# Tuning a minibinder against 2-C-methyl-D-erythritol 2,4-cyclodiphosphate synthase

The starting design is an 88-residue helical minibinder that the model cannot place confidently on its target, bacterial 2-C-methyl-D-erythritol 2,4-cyclodiphosphate synthase. All structures and outcomes here are predictions, and none comes from an experiment.

Target: MNIRIGNGYDIHRLAQERKLILGGVEISHSLGLLGHSDADVLTHAIMDAMLGALSLGDIGHYFPPSDDKWAGADSLMLLDRVNNLIQEQGWKVGNIDSVVVAERPKLKPHIQKMREKLAAVLQIEPNQVGVKATTNEKLGPVGEEKGICAYAVVLLVVSG

Starting design: DRERLEEARFKYKYDFQMYKWKGDIEAIRKLLYEFAKELREIIKDIKDKEMRELLKEIIKELEKLAKRVNEKNLKEIAKEYRRLLRRI

The two are predicted to dock like this:
Amino acid sequence: MNIRIGNGYDIHRLAQERKLILGGVEISHSLGLLGHSDADVLTHAIMDAMLGALSLGDIGHYFPPSDDKWAGADSLMLLDRVNNLIQEQGWKVGNIDSVVVAERPKLKPHIQKMREKLAAVLQIEPNQVGVKATTNEKLGPVGEEKGICAYAVVLLVVSG
Amino acid sequence: DRERLEEARFKYKYDFQMYKWKGDIEAIRKLLYEFAKELREIIKDIKDKEMRELLKEIIKELEKLAKRVNEKNLKEIAKEYRRLLRRI
């Protein structure tokens, strides 16, 4: 009654001459993610999880790829907008757990900064934001380094 | 314009949270004054009269928070700050 759960999934193609941004952290790599915004697949999965917890649809409903207003947009600013929306509905983030699936680059050195940036935008503590990374064992498009995907689960709690 | 306002709102919301975690009162005070200064520049490009008046009020409230913030009232100041940010 006083809690809601949502999940989100997102995948973006790896491409040359793109920055690799995950959880708001720019990571040095030869390829980055292709998309209408900055293609931050982890932040996108989290936004979808937050919207899904309230049955509000997904980020495509609120930030359509066809709308040039969102071209190149910083996904952390989009996250802030989604966070405001759920707060207007009387909810706040309780905690998040997530997985980024990528073969390369190594993400472990960047995870703590991702947690901190996401938590700061959501105005919660870093220990409420779980981020894990794994490979796809060289299987499929992600395993062949053609893309990176992310899963997120969000618990929302009623705000005071 | 609206885009510049949204970018500033986001930056100063994020930076406040980082300094709050550190308990860095002087950084928070400086940040609140810097945000007020940035809003004064943004107002010059705002055509909507109601928005300009709102931003003037927000600037005054930010400066009041900057004067008041200390180690004992940080949680209260943070709640007031969040309420101000929601208005813009």

Each mutant is built from and compared with the template, meaning the best design so far. Mutations are always in the binder.

## 1. K20R and W21F

This pair is predicted to be strongly beneficial and becomes the template. The binder now has a defined pose, with its first helix against the target. R20 forms a salt bridge with target E125, while F21 rests on target E116, A119, A120 and P126.

Small alanines and a proline make a plausible seat for a phenyl ring, perhaps better than for bulkier tryptophan, and arginine offers a carboxylate more hydrogen-bond donors than lysine does. The mutations arrive together, so neither can claim the gain.

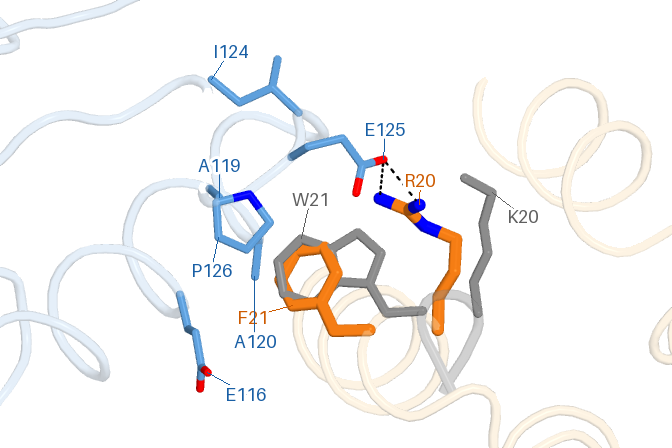
W21F and K20R near target E116, A119, A120, E125 and P126, with old side chains gray, new ones orange and target residues blue. Throughout, dashed lines are the polar contacts of just the one model drawn; only those that persist from model to model count as bonds in the text.

## 2. F10I and R20Y

Predicted affinity is far lower, and the binder has no reliable placement. In the template, F10 covers a largely hydrophobic patch formed by target L76, M77, D80 and V121. Isoleucine is also greasy but may not fill the same space, and tyrosine at 20 cannot form the salt bridge to target E125. Either loss could be responsible.

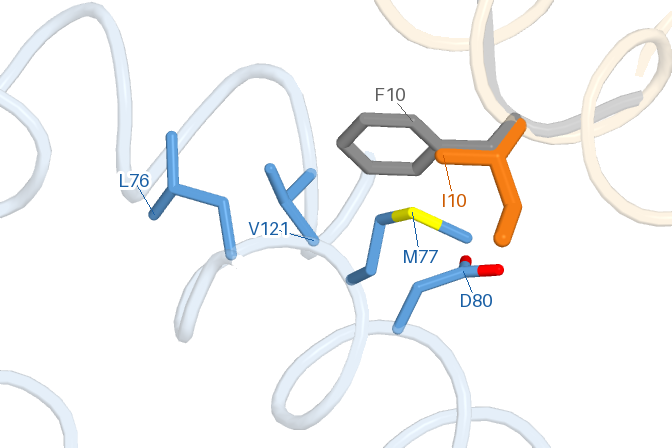
F10I, overlaid on the template pose, with target L76, M77, D80 and V121.

## 3. E6D

The calculation rates this mutation as neutral, so the template stays. E6, in the first helix, pairs with target R81, whereas the shorter aspartate makes no lasting contact. That salt bridge appears dispensable, as exposed ion pairs often are when water competes for both partners.

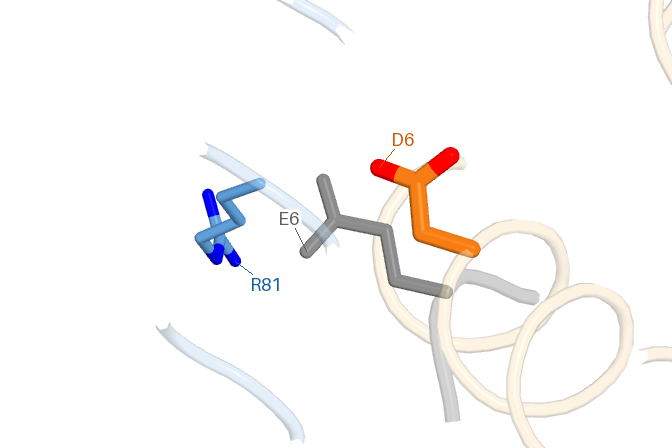
E6D beside target R81.

## 4. K72E

Reversing this charge is expected to make little difference, and the template keeps K72. The residue sits in a binder loop, where neither lysine nor glutamate engages the target consistently.

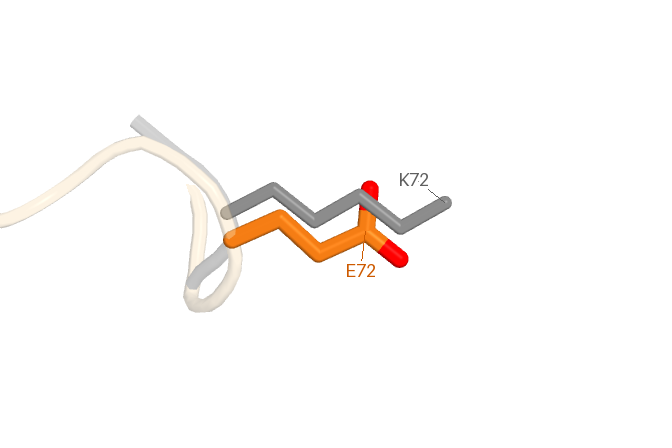
K72E, with no target residue near enough to draw.

## 5. K13Y and Y14W

The mutant is expected to be a much weaker binder, and its pose is uncertain. In the first helix, K13 had formed a salt bridge with target D80, hydrogen-bonded to N84 and leaned on Q123. Y14 had lain against target K117, A120 and V121. Tyrosine removes the charge from a polar site, while tryptophan may crowd the neighboring one.

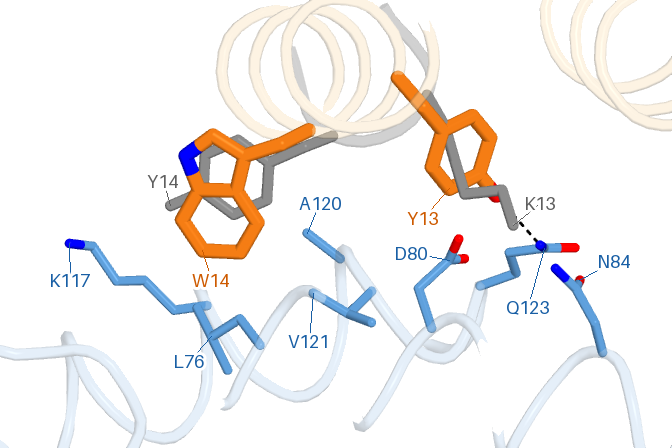
Y14W and K13Y with target residues including D80, N84, K117, A120 and V121.

## 6. F10K, K13H and Q17A

These three are heavily disfavored by the calculation, which finds no dependable pose. Lysine at 10 would bring a charge onto target L76, M77 and V121. Histidine at 13 is shorter and mostly uncharged, so probably a poorer partner for target D80. Alanine trims away most of Q17, which touched target A120 and Q123. The individual costs cannot be separated.

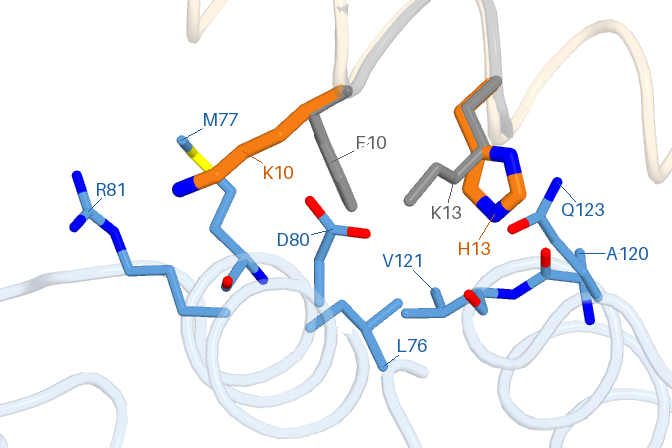
F10K and K13H, overlaid on the template pose, near target L76, M77, D80, V121 and Q123.

## 7. F21I and L85Q

The pair is predicted to be severely deleterious, with no trustworthy docking. Branched isoleucine may fit the surface around target A119, A120 and P126 less well than the flat F21 ring. L85, in the fourth helix, only grazes target Q123, which makes position 21 the more obvious suspect. However, glutamine at 85 could also disturb the binder's own packing.

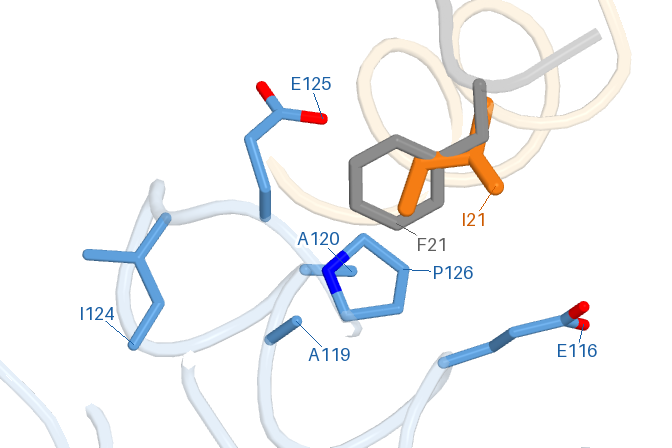
F21I with target E116, A119, A120 and P126.

## 8. F10H and M18E

Together these are expected to hurt badly, and the model loses the pose. Histidine keeps a ring at 10, but offers a smaller, more polar one to target L76, M77 and V121. M18, two turns along the helix, lay against target E116 and A120, so glutamate there risks repulsion from E116.

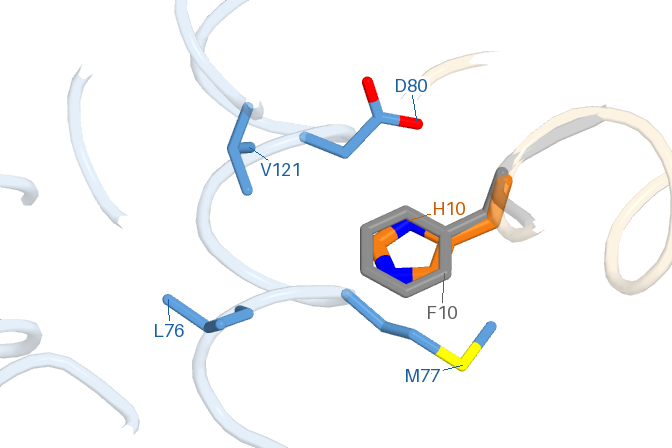
F10H, overlaid on the template pose, with target L76, M77, D80 and V121.

## 9. F10L, R20N and R82T

Predicted affinity falls sharply, and no convincing complex emerges. Leucine preserves hydrophobicity at 10 but lacks the broad aromatic face. Asparagine at 20 gives up the charge that paired with target E125, and threonine shortens a fourth-helix side chain that reached target Q123. With all three changed, this does not show whether leucine alone would be tolerated.

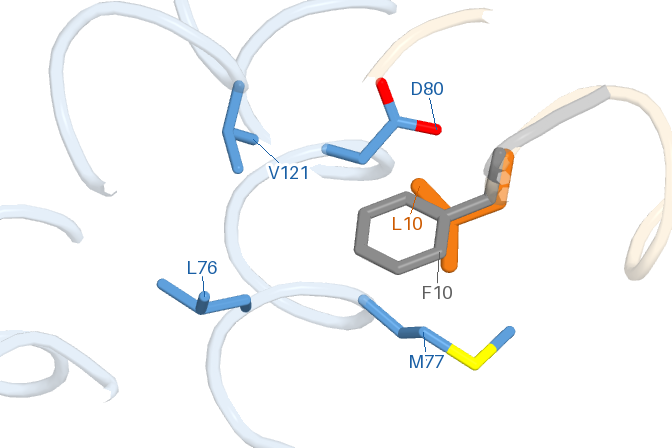
F10L, overlaid on the template pose, near target L76, M77, D80 and V121.

## 10. E7F, L31A and R82K

This combination is favored by the calculation and becomes the template. In the first helix, E7 only brushed target M77, whereas F7 packs against it. K82 rests on target Q123 as arginine did, and position 31, in the second helix, has no persistent target contact before or after.

Aromatic rings pair well with methionine, so extending the hydrophobic contact beside F10 is a reasonable explanation, although no mutant isolates it.

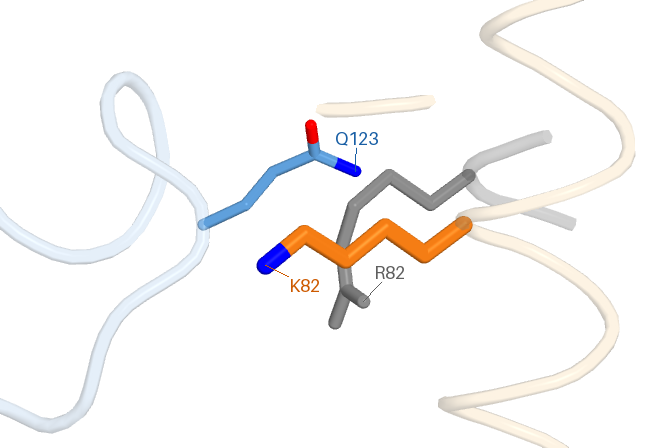
R82K beside target Q123.

## 11. F10K, Q17D and F21L

A far weaker binder is predicted, with no settled position on the target. Both F10 and F21 lose their rings: one gives way to a charge facing the target's L76 patch, the other to a smaller side chain at its A119 and P126 surface. Aspartate at 17 also puts a negative charge near target A120 and Q123. Any of these could contribute.

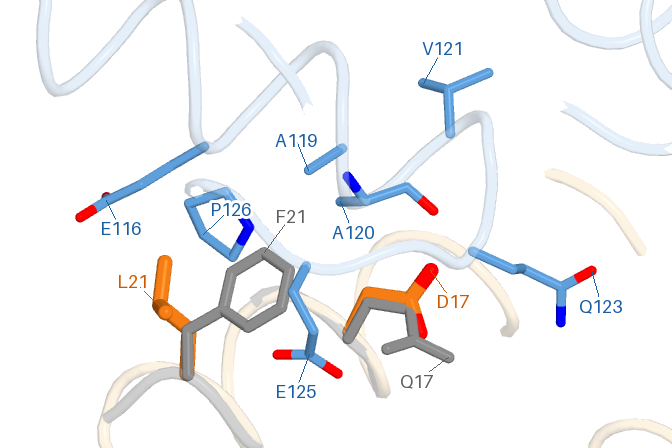
F21L and Q17D, overlaid on the template pose, near target A119, A120, Q123 and P126.

## 12. K30E

Predicted affinity is essentially unchanged, and the mutation is not kept. Position 30, in the second helix, makes no sustained target contact with either charge. Elsewhere, binder R9 loses its hydrogen bond to target N84, apparently at little cost.

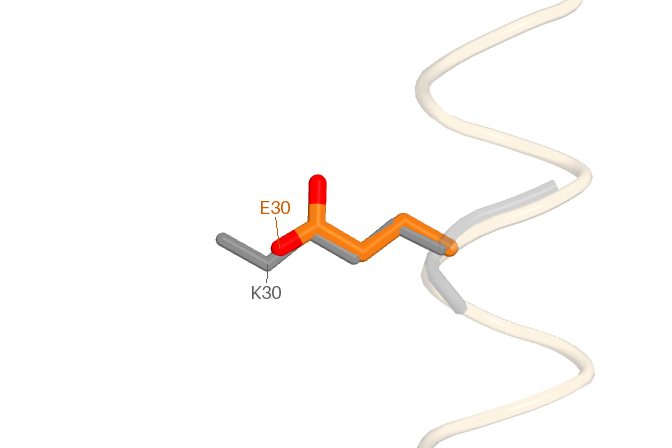
K30E, with no target residue within drawing range.

## 13. Y14V, Q17N and F21N

This mutant is predicted to be deleterious, although it retains a pose. V14 still touches target V121 but misses K117 and A120. N17 lets go of target Q123, stays against A120 and hydrogen-bonds to its backbone. N21 bonds to the backbone of target I124 and keeps P126, but leaves E116, A119 and A120.

Binder K22 gains a salt bridge to target E116. Meanwhile, binder R9, M18 and R20 lose their contacts with target N84, E116 and E125, respectively. The new polar interactions seem unable to repay the lost packing and pairing.

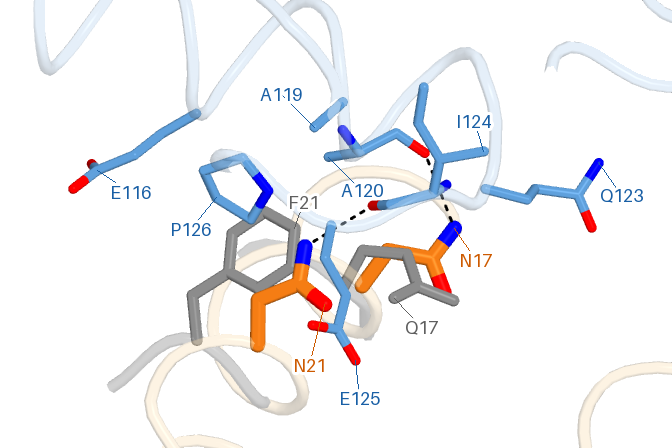
F21N and Q17N with target residues including A120, Q123, I124 and P126.

## 14. Q17N

On its own, this mutation is expected to help, and it joins the template. Glutamine rested on target A120 and Q123. Asparagine, one methylene shorter, keeps the A120 contact and hydrogen-bonds to that residue's backbone, probably because its amide now sits at a suitable distance. Binder F21 also gains contact with target E125.

Since mutant 13 shares this mutation and the same template, its decline points to Y14V, F21N or both.

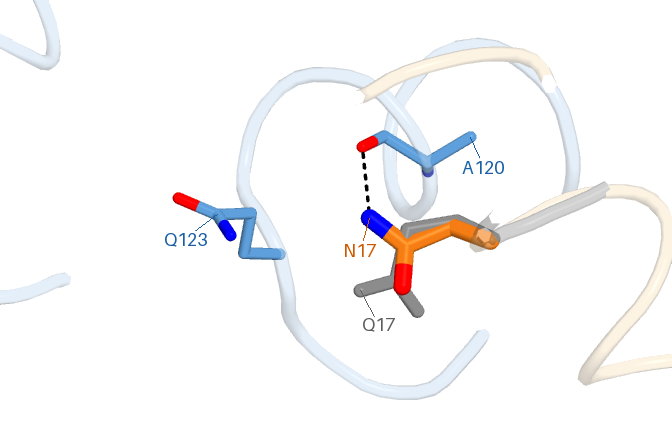
Q17N near target A120 and Q123.

## 15. N17A and R20M

The calculation strongly disfavors this pair and cannot position the binder with confidence. Alanine has no amide to bond to the backbone of target A120, and methionine has length but no charge for target E125. Both polar links become impossible at once, so their shares of the loss are unknown.

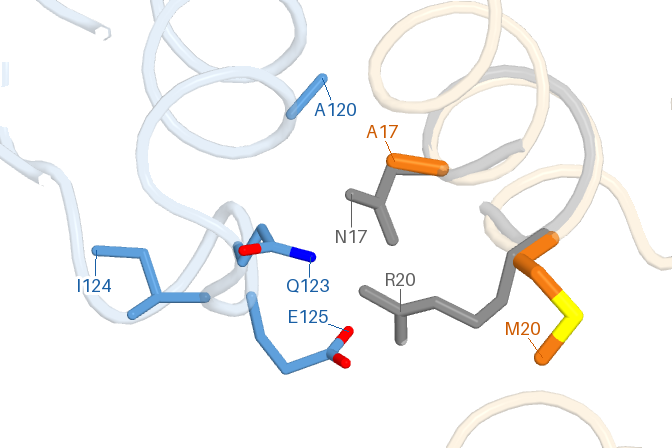
N17A and R20M with target A120, Q123, I124 and E125.

## What this target wants

The best design is mutant 14, which carries E7F, Q17N, K20R, W21F, L31A and R82K. Its modelled interface is confident, and it is expected to be a much stronger binder than the start.

Final design: DRERLEFARFKYKYDFNMYRFKGDIEAIRKALYEFAKELREIIKDIKDKEMRELLKEIIKELEKLAKRVNEKNLKEIAKEYKRLLRRI

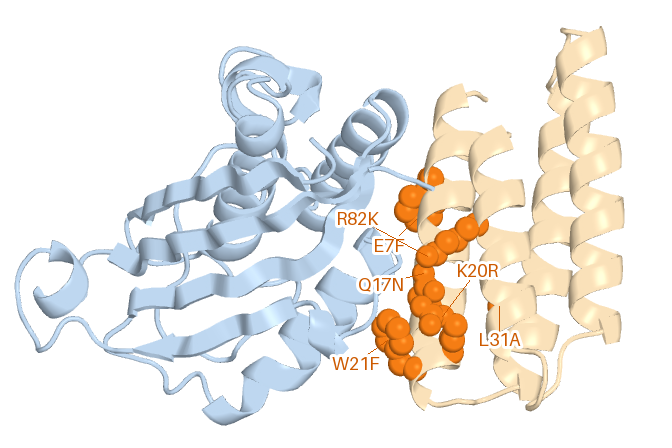
The final complex, with the target pale blue, the binder pale orange and side chains that differ from the start as orange spheres.

The predictions favor one helix presenting a hydrophobic stripe to the target's helices. F7 and F10 cover the patch around target M77, Y14 and M18 lie against K117 and A120, and F21 sits on A119, A120 and P126. Every mutant replacing F10 or F21 fares worse, though always with other mutations present.

Along that stripe, the calculations favor a short amide at 17 for the backbone of target A120, and positive side chains at 13 and 20 for target D80 and E125. Binder R9 also pairs with target D80, and K82 hydrogen-bonds to the backbone of target Q123. The E6 salt bridge and the charges at 30 and 72 seem to matter little.

On these predictions, avoid shrinking the stripe's aromatic residues, putting charges on its hydrophobic contacts, or neutralizing the binder's partners for target D80 and E125.